Substitutions in a minibinder against a putative restriction endonuclease

The target was a bacterial protein containing a putative restriction endonuclease domain. Its site comprised an arginine-bearing loop and helix, together with neighbouring strands and the loops that adjoin them.

Target sequence: MAVQALPQKITYEEWLQMPETNQPCEIIDGEIKMSPAPNLLHQFLVGEISALLREIVHKDRGVVLTSPVDVIVSRSPFKTRQPDIMVVLFRESGWQNLQAVLEAPSGEVVPDLVVEVLSPSERRQSVEEKIEDYRRIGVREFWLVSPEAETVEVLRLGEAGIERIGLYGRGDIVRSELLPECQIDTNRLFA

Starting minibinder of 64 residues: MIIESDDKEKLKEIAEKLEEEGLIEILEVEEDEDDVIIYVKPKDKTEVAKILYSIFNVFIRNSD

Here is the predicted structure of the unmutated complex.
């Protein structure tokens, strides 16, 4: 029994050797956690937000990437997340340009902004754990998009903790501290 | 609309107040070890969501 057939805790090295897949898959405490395919509304919102962010984040200042994309949030125990959208801003003391980001080993790039579109299966604690994982590795801003509430919640992630800096719904314009040019019309986004 | 919080009594109180004001209809209340989960039918989803977020740390999620 228990001595054999124990679930193997996946290490970083083993994860690097795994076959590529298009199926949503995160590593939580060394175990593979599969997610249901997102619904069409989820995918539509990811597409709309990523396009709007790309109008702001030009290739000479950053890059906007969409799921599936892996982010390592802990090496021991090994844990990965797959953000719906991640934004990396180029900095001298960090990822300096597009080529550096694209050549980085899998999971090694830490985004400056993560955007998550809430799915029907997610619970409060699961989302809070996800946000804390991102805060811990140095993500600076997090957007929680609720299709049901038609809101975008903007959080500042820092060493002192997590702070809501904006809550935007129909009739509002989404603003970002990280991206001062951001002016996303919620009526356009949730139309 | 599903609203969820680990501050169980406060969420129940807020939901009852919103229902008294005609802003929501409470459909079902569930509770587990960590959270209370309240299924509601809002009169106006955006208005109710903004109210809930402004006065309380609540989690709003989709029904299946």
């Amino acid at each position: 029994m228990a001595v054999q057939a124990l679930p193997q805790k996946i290490t970083y090295e083993e994860w690097l050797q795994m076959p590529e897949t298009n199926q949503p898959c995160e590593i939580i405490d060394g175990e593979i956690k599969m997610s249901p395919a997102p619904n069409l509304l989820h995918q539509f919102l990811v597409g709309e937000i990523s396009a709007l962010l790309r109008e702001i984040v030009h290739k000479d200042r950053g890059v906007v990437l969409t799921s599936p994309v892996d982010v390592i949030v802990s090496r021991s125990p090994f844990k990965t997340r797959q953000p719906d959208i991640m934004v990396v801003l180029f900095r001298e003391s960090g990822w300096q340009n597009l080529q550096a980001v694209l050549e980085a080993p899998s999971g090694e790039v830490v985004p400056d902004l993560v955007v998550e579109v809430l799915s029907p299966s997610e619970r409060r604690q699961s989302v809070e754990e996800k946000i804390e994982d991102y805060r811990r590795i140095g993500v600076r801003e997090f957007w929680l998009v609720s299709p049901e509430a038609e809101t975008v919640e903007v959080l500042r992630l820092g060493e002192a903790g997590i702070e809501r800096i904006g809550l935007y719904g129909r009739g509002d314009i989404v603003r970002s501290e990280l991206l001062p040019e951001c002016q996303i019309d919620t009526n356009r986004l949730f139309a | 609309m599903i609203i969820e919080s680990d501050d169980k009594e406060k969420l129940k109180e807020i939901a009852e107040k919103l229902e008294e004001e005609g802003l929501i209809e409470i459909l079902e209340v569930e509770e587990d070890e960590d959270d209370v989960i309240i299924y509601v039918k809002p009169k106006d989803k955006t208005e109710v969501a903004k109210i809930l977020y402004s006065i309380f740390n609540v989690f709003i999620r989709n029904s299946d």

All structures and binding outcomes described here were predicted computationally rather than measured.

In the starting design, the binder's Glu4, Asp6, Asp32 and Asp35 formed salt bridges with the target's Arg123 and Arg124 pair, and binder Phe59 packed alongside. The binder's second helix, carrying Ala49 and Tyr53, lay against target Ala149, Thr151 and Leu167. Each round modified the incumbent, the best design so far, and was judged against it.

In round 1, the A49W variant showed greatly reduced predicted binding and was discarded. Binder Ala49 had rested against target Ala149, whereas the variant could not be placed reliably. An indole was probably too large for a space occupied by a methyl group.

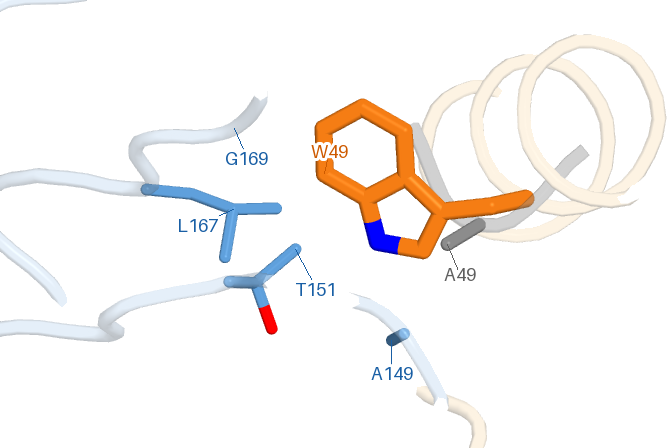
A49W near target Ala149, Thr151, Leu167 and Gly169, with the old side chain gray, the new one orange and target residues blue. Each close-up shows one of several predicted models, with close polar atoms joined by dashes; a bond that most other predictions lack is treated as absent in the text.

Once D6Q/I60T was introduced in round 2, predicted affinity was far lower. Binder Asp6 had paired with target Arg124, while binder Ile60 only grazed the site. No dependable complex emerged, and although the lost charge was a plausible cause, neither substitution was tested alone.

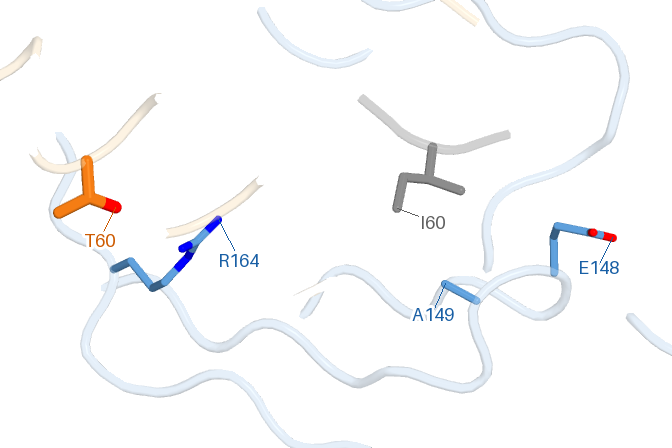
I60T, laid onto the earlier pose, near target Glu148, Ala149 and Arg164.

Round 3 showed that Y53R left the modelled interaction about as strong as before, and it was not adopted. The arginine kept the tyrosine's contact with target Leu167 and its backbone hydrogen bond to Arg164. A new salt bridge to target Glu153 may have been offset by lost packing against Ala149 and Thr151 and by the nearby positive charge of Arg164.

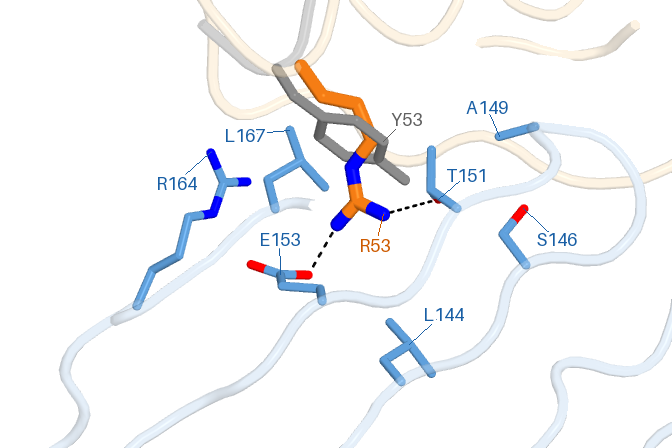
Y53R among target Ala149, Thr151, Glu153, Arg164 and Leu167.

The D35E variant of round 4 showed reduced predicted binding. Asp35, in a binder loop, had bridged target Arg123 and Arg124, but with glutamate the binding mode became uncertain. Since the charge was conserved, side-chain length appeared to matter.

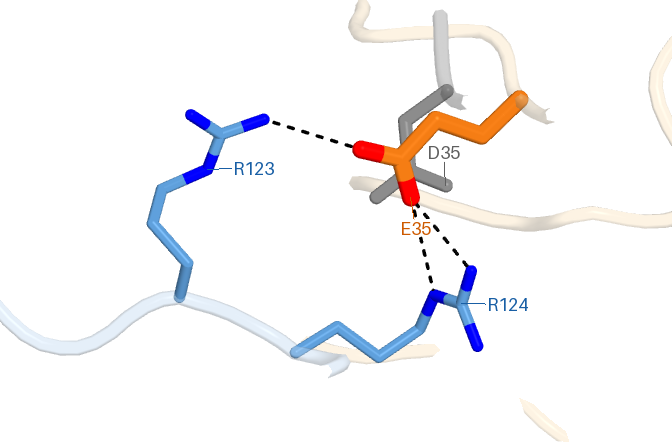
D35E beside target Arg123 and Arg124.

With E4R/Y53R in the sequence in round 5, computed affinity was much lower, and no reliable arrangement was found. Glu4, on the binder's first strand, had formed a salt bridge with target Arg123. Because Y53R alone had been neutral, the loss pointed to E4R, which presumably set a positive charge against the target's arginines.

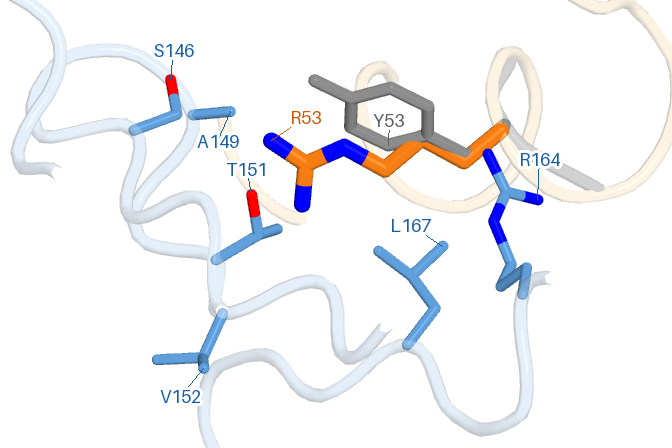
Y53R, laid onto the earlier pose, near target Thr151, Arg164 and Leu167.

In round 6, F59M/I60L greatly weakened the predicted interaction. The ring of binder Phe59 had lain among target Leu118, Glu122, Arg123, Arg124 and Val127, and the variant had no well-defined position. A flexible methionine may have filled that space poorly, although I60L could also have contributed.

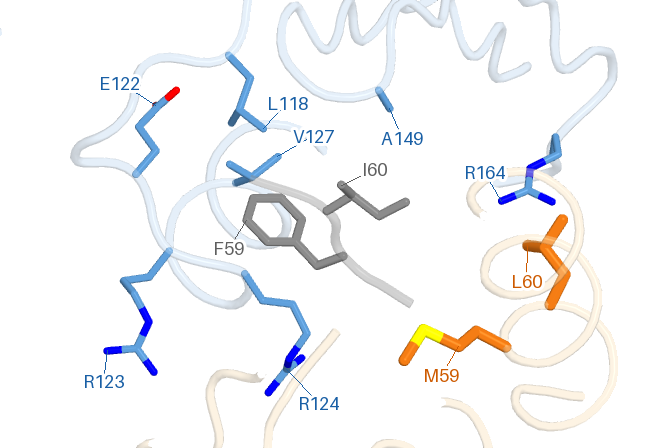
F59M/I60L, laid onto the earlier pose, near target Leu118, Arg123, Val127 and Ala149.

The Y53Q/F59Q variant of round 7 showed far poorer modelled binding. Polar amides replaced the binder rings that had faced target Leu167 and Leu118, respectively, and no credible complex resulted. Lost hydrophobic packing at either position, or both, was the likely explanation.

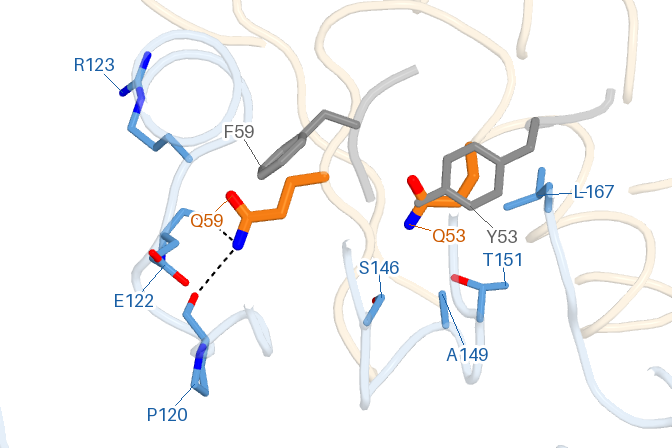
Y53Q/F59Q near target Pro120, Arg123, Thr151 and Leu167.

Once I37M/N62E was in place in round 8, expected affinity was essentially unchanged, and the incumbent stood. Binder Met37 packed against target Arg123, which isoleucine had only brushed. Binder Glu62 still touched target Pro120 and Glu148, but lost the hydrogen bond to the Glu148 backbone and brought like charges together. Gains and losses may have cancelled.

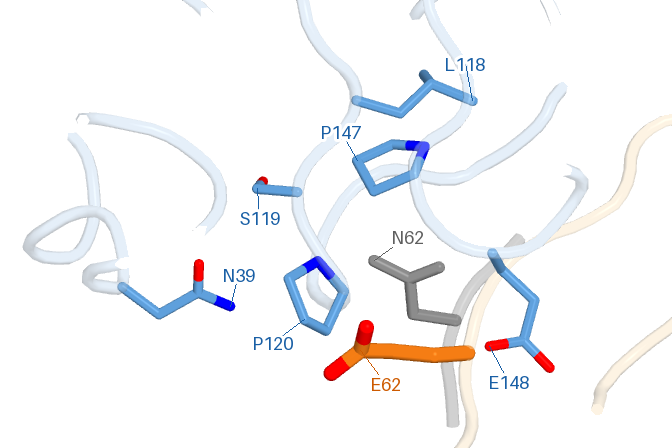
N62E near target Pro120, Pro147 and Glu148.

The effect of S5D/Y53F in round 9 was a much weaker predicted interaction. Binder Ser5 had scarcely reached target Arg124, and phenylalanine removed only the hydroxyl of binder Tyr53. The variant could not be positioned with confidence, and the earlier contacts did not explain why.

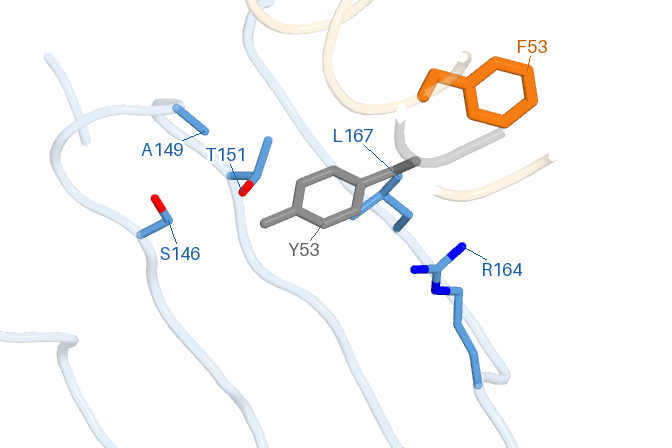
Y53F, laid onto the earlier pose, near target Ala149, Thr151, Arg164 and Leu167.

In round 10, the D34A variant showed about the same predicted binding, so the starting design remained the incumbent. Binder Asp34 had grazed target Gln125, and alanine lightly touched both Arg124 and Gln125. Unlike its neighbour Asp35, this aspartate had made no salt bridge to the target, which probably made it dispensable.

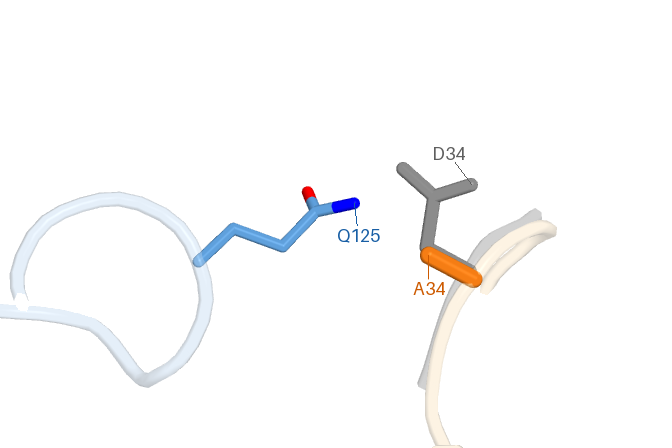
D34A beside target Gln125.

With Y53R/N62A in round 11, computed affinity was higher, and both substitutions were carried forward. Binder Arg53 lay against target Thr151 and Leu167, while binder Ala62 kept contact with target Pro120 and Glu148 without asparagine's hydrogen bond. Nearby, binder Ile60 and Arg61 gained backbone hydrogen bonds with target Ser146 and Pro120, respectively. As Y53R alone had been neutral, N62A seemed responsible, by itself or in combination, perhaps by letting the loop settle closer.

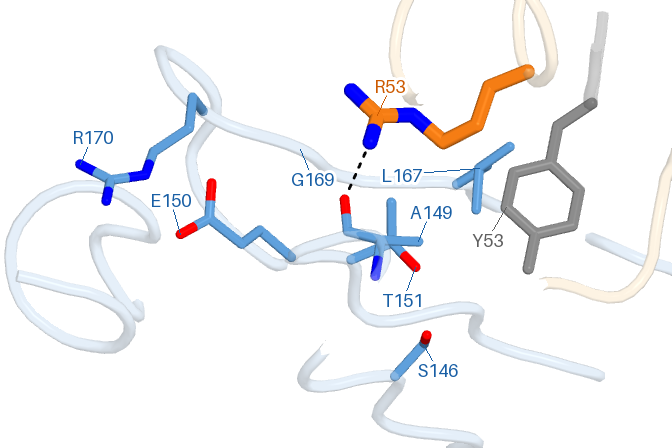
Y53R near target Ala149, Thr151, Leu167 and Gly169.

Round 12 showed that M1F/F59I severely weakened the modelled interaction, leaving no trustworthy complex. Binder Met1 had touched target Glu148, and binder Phe59 had still nestled against target Leu118 and Val127. A branched isoleucine may have been a poor replacement for the flat ring, but its effect could not be separated from that of M1F.

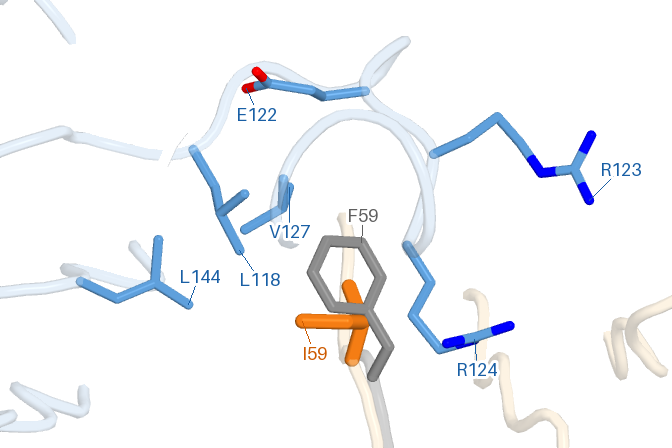
F59I among target Leu118, Arg123, Arg124 and Val127.

The R53W variant of round 13 showed greatly improved predicted binding and became the incumbent. Where arginine had touched target Thr151 and Leu167, tryptophan lay along the strand formed by Arg164, Ile165, Gly166 and Leu167. It also hydrogen-bonded to target Glu153 and, through its backbone, to Arg164. The indole probably suited this surface by combining a broad face with a hydrogen-bond donor. On the same helix, binder Thr46 gained a hydrogen bond to the backbone of target Ala149, and binder Lys50 a salt bridge to target Asp172, although binder Asn57 and Ile60 lost hydrogen bonds.

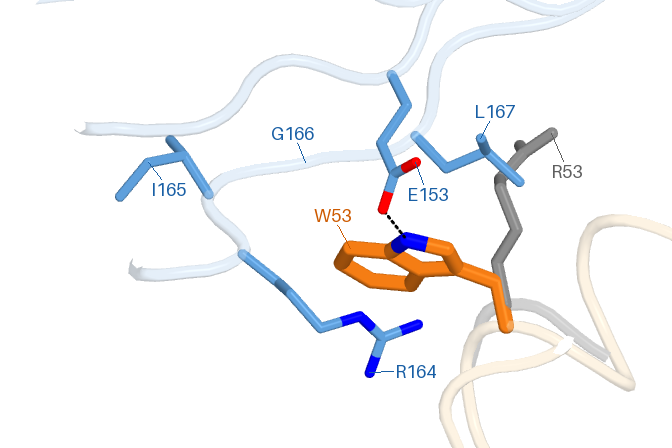
R53W, with the old binder laid onto the new pose, beside target Glu153 and Arg164 through Leu167.

Once D6E/F59Y was introduced in round 14, predicted affinity was lower, and the pair was dropped. Binder Glu6 preserved the salt bridge to target Arg124. Binder Tyr59 kept the ring's packing and added a hydrogen bond to the backbone of target Glu122, while binder Arg61 stopped packing against target Arg123. Accommodating the hydroxyl may have carried a cost, but the contacts gave no clear explanation.

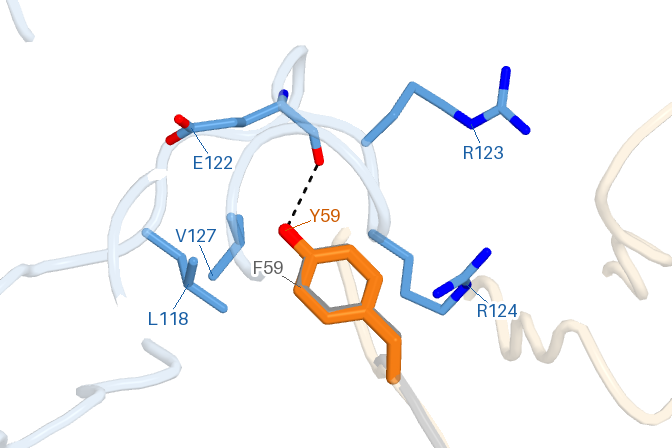
F59Y among target Leu118, Glu122, Arg123, Arg124 and Val127.

In round 15, S63P left the computed interaction about as strong as before and was not kept. Binder Ser63 had made no steady contact, and proline only skimmed target Glu148. New backbone hydrogen bonds involving binder Met1 and Glu4 may have balanced losses that included the salt bridge from binder Asp32 to target Arg123.

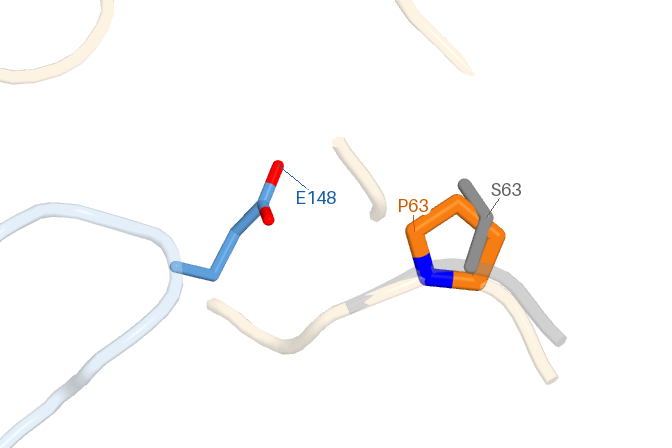
S63P beside target Glu148.

The D6E/A62T variant of round 16 showed improved predicted binding and replaced the incumbent. Binder Glu6 engaged target Arg124 as aspartate had. Binder Thr62 exchanged alanine's contact with target Glu148 for packing against Leu118, Ser119, Pro120 and Pro147, and binder Ser63 gained a hydrogen bond to that glutamate. The broader packing suggested that threonine supplied the gain, although neither substitution was isolated.

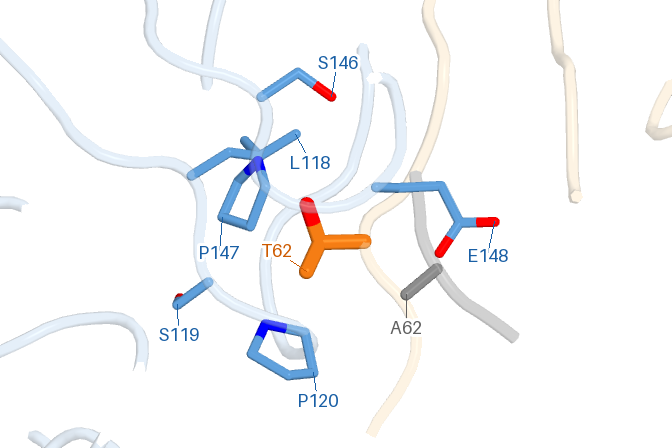
A62T near target Leu118, Ser119, Pro120, Pro147 and Glu148.

The best design overall carried D6E/Y53W/N62T relative to the start. It was predicted to bind far better than the starting design, through a confidently modelled interface.

Final sequence: MIIESEDKEKLKEIAEKLEEEGLIEILEVEEDEDDVIIYVKPKDKTEVAKILWSIFNVFIRTSD

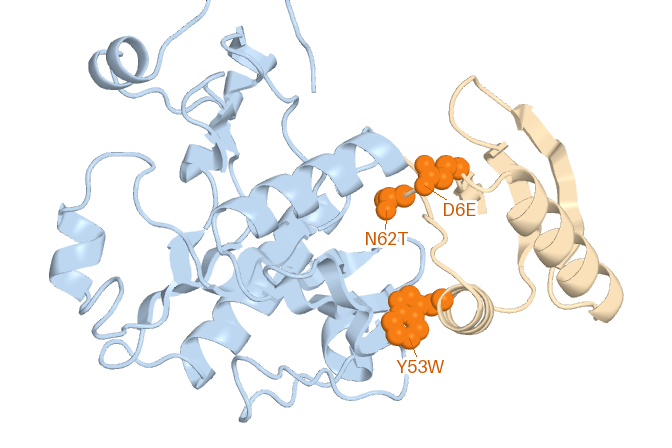
The whole final complex, with the target pale blue, the binder pale orange and side chains that differ from the start as orange spheres.

Taken together, the predictions favoured a binder anchored by aromatic residues at positions 53 and 59. Tryptophan at 53 gave the clearest gain, covering the target strand from Arg164 to Leu167 while bonding to Glu153. Phenylalanine was preferred at 59, against target Leu118 and Val127, although every replacement there came with a second substitution. Position 62 appeared to suit a small, uncharged residue such as threonine beside target Pro120, and binder Thr46 and Lys50 added polar contacts along the helix.

The predictions also favoured acidic binder residues facing target Arg123 and Arg124, with glutamate at 4, aspartate at 35 and either acid at 6, supported by Asp32. They argued against a positive charge at 4, a longer acid at 35, a bulky residue at 49 and, less certainly, removing the charge at 6 or altering the ring at 59.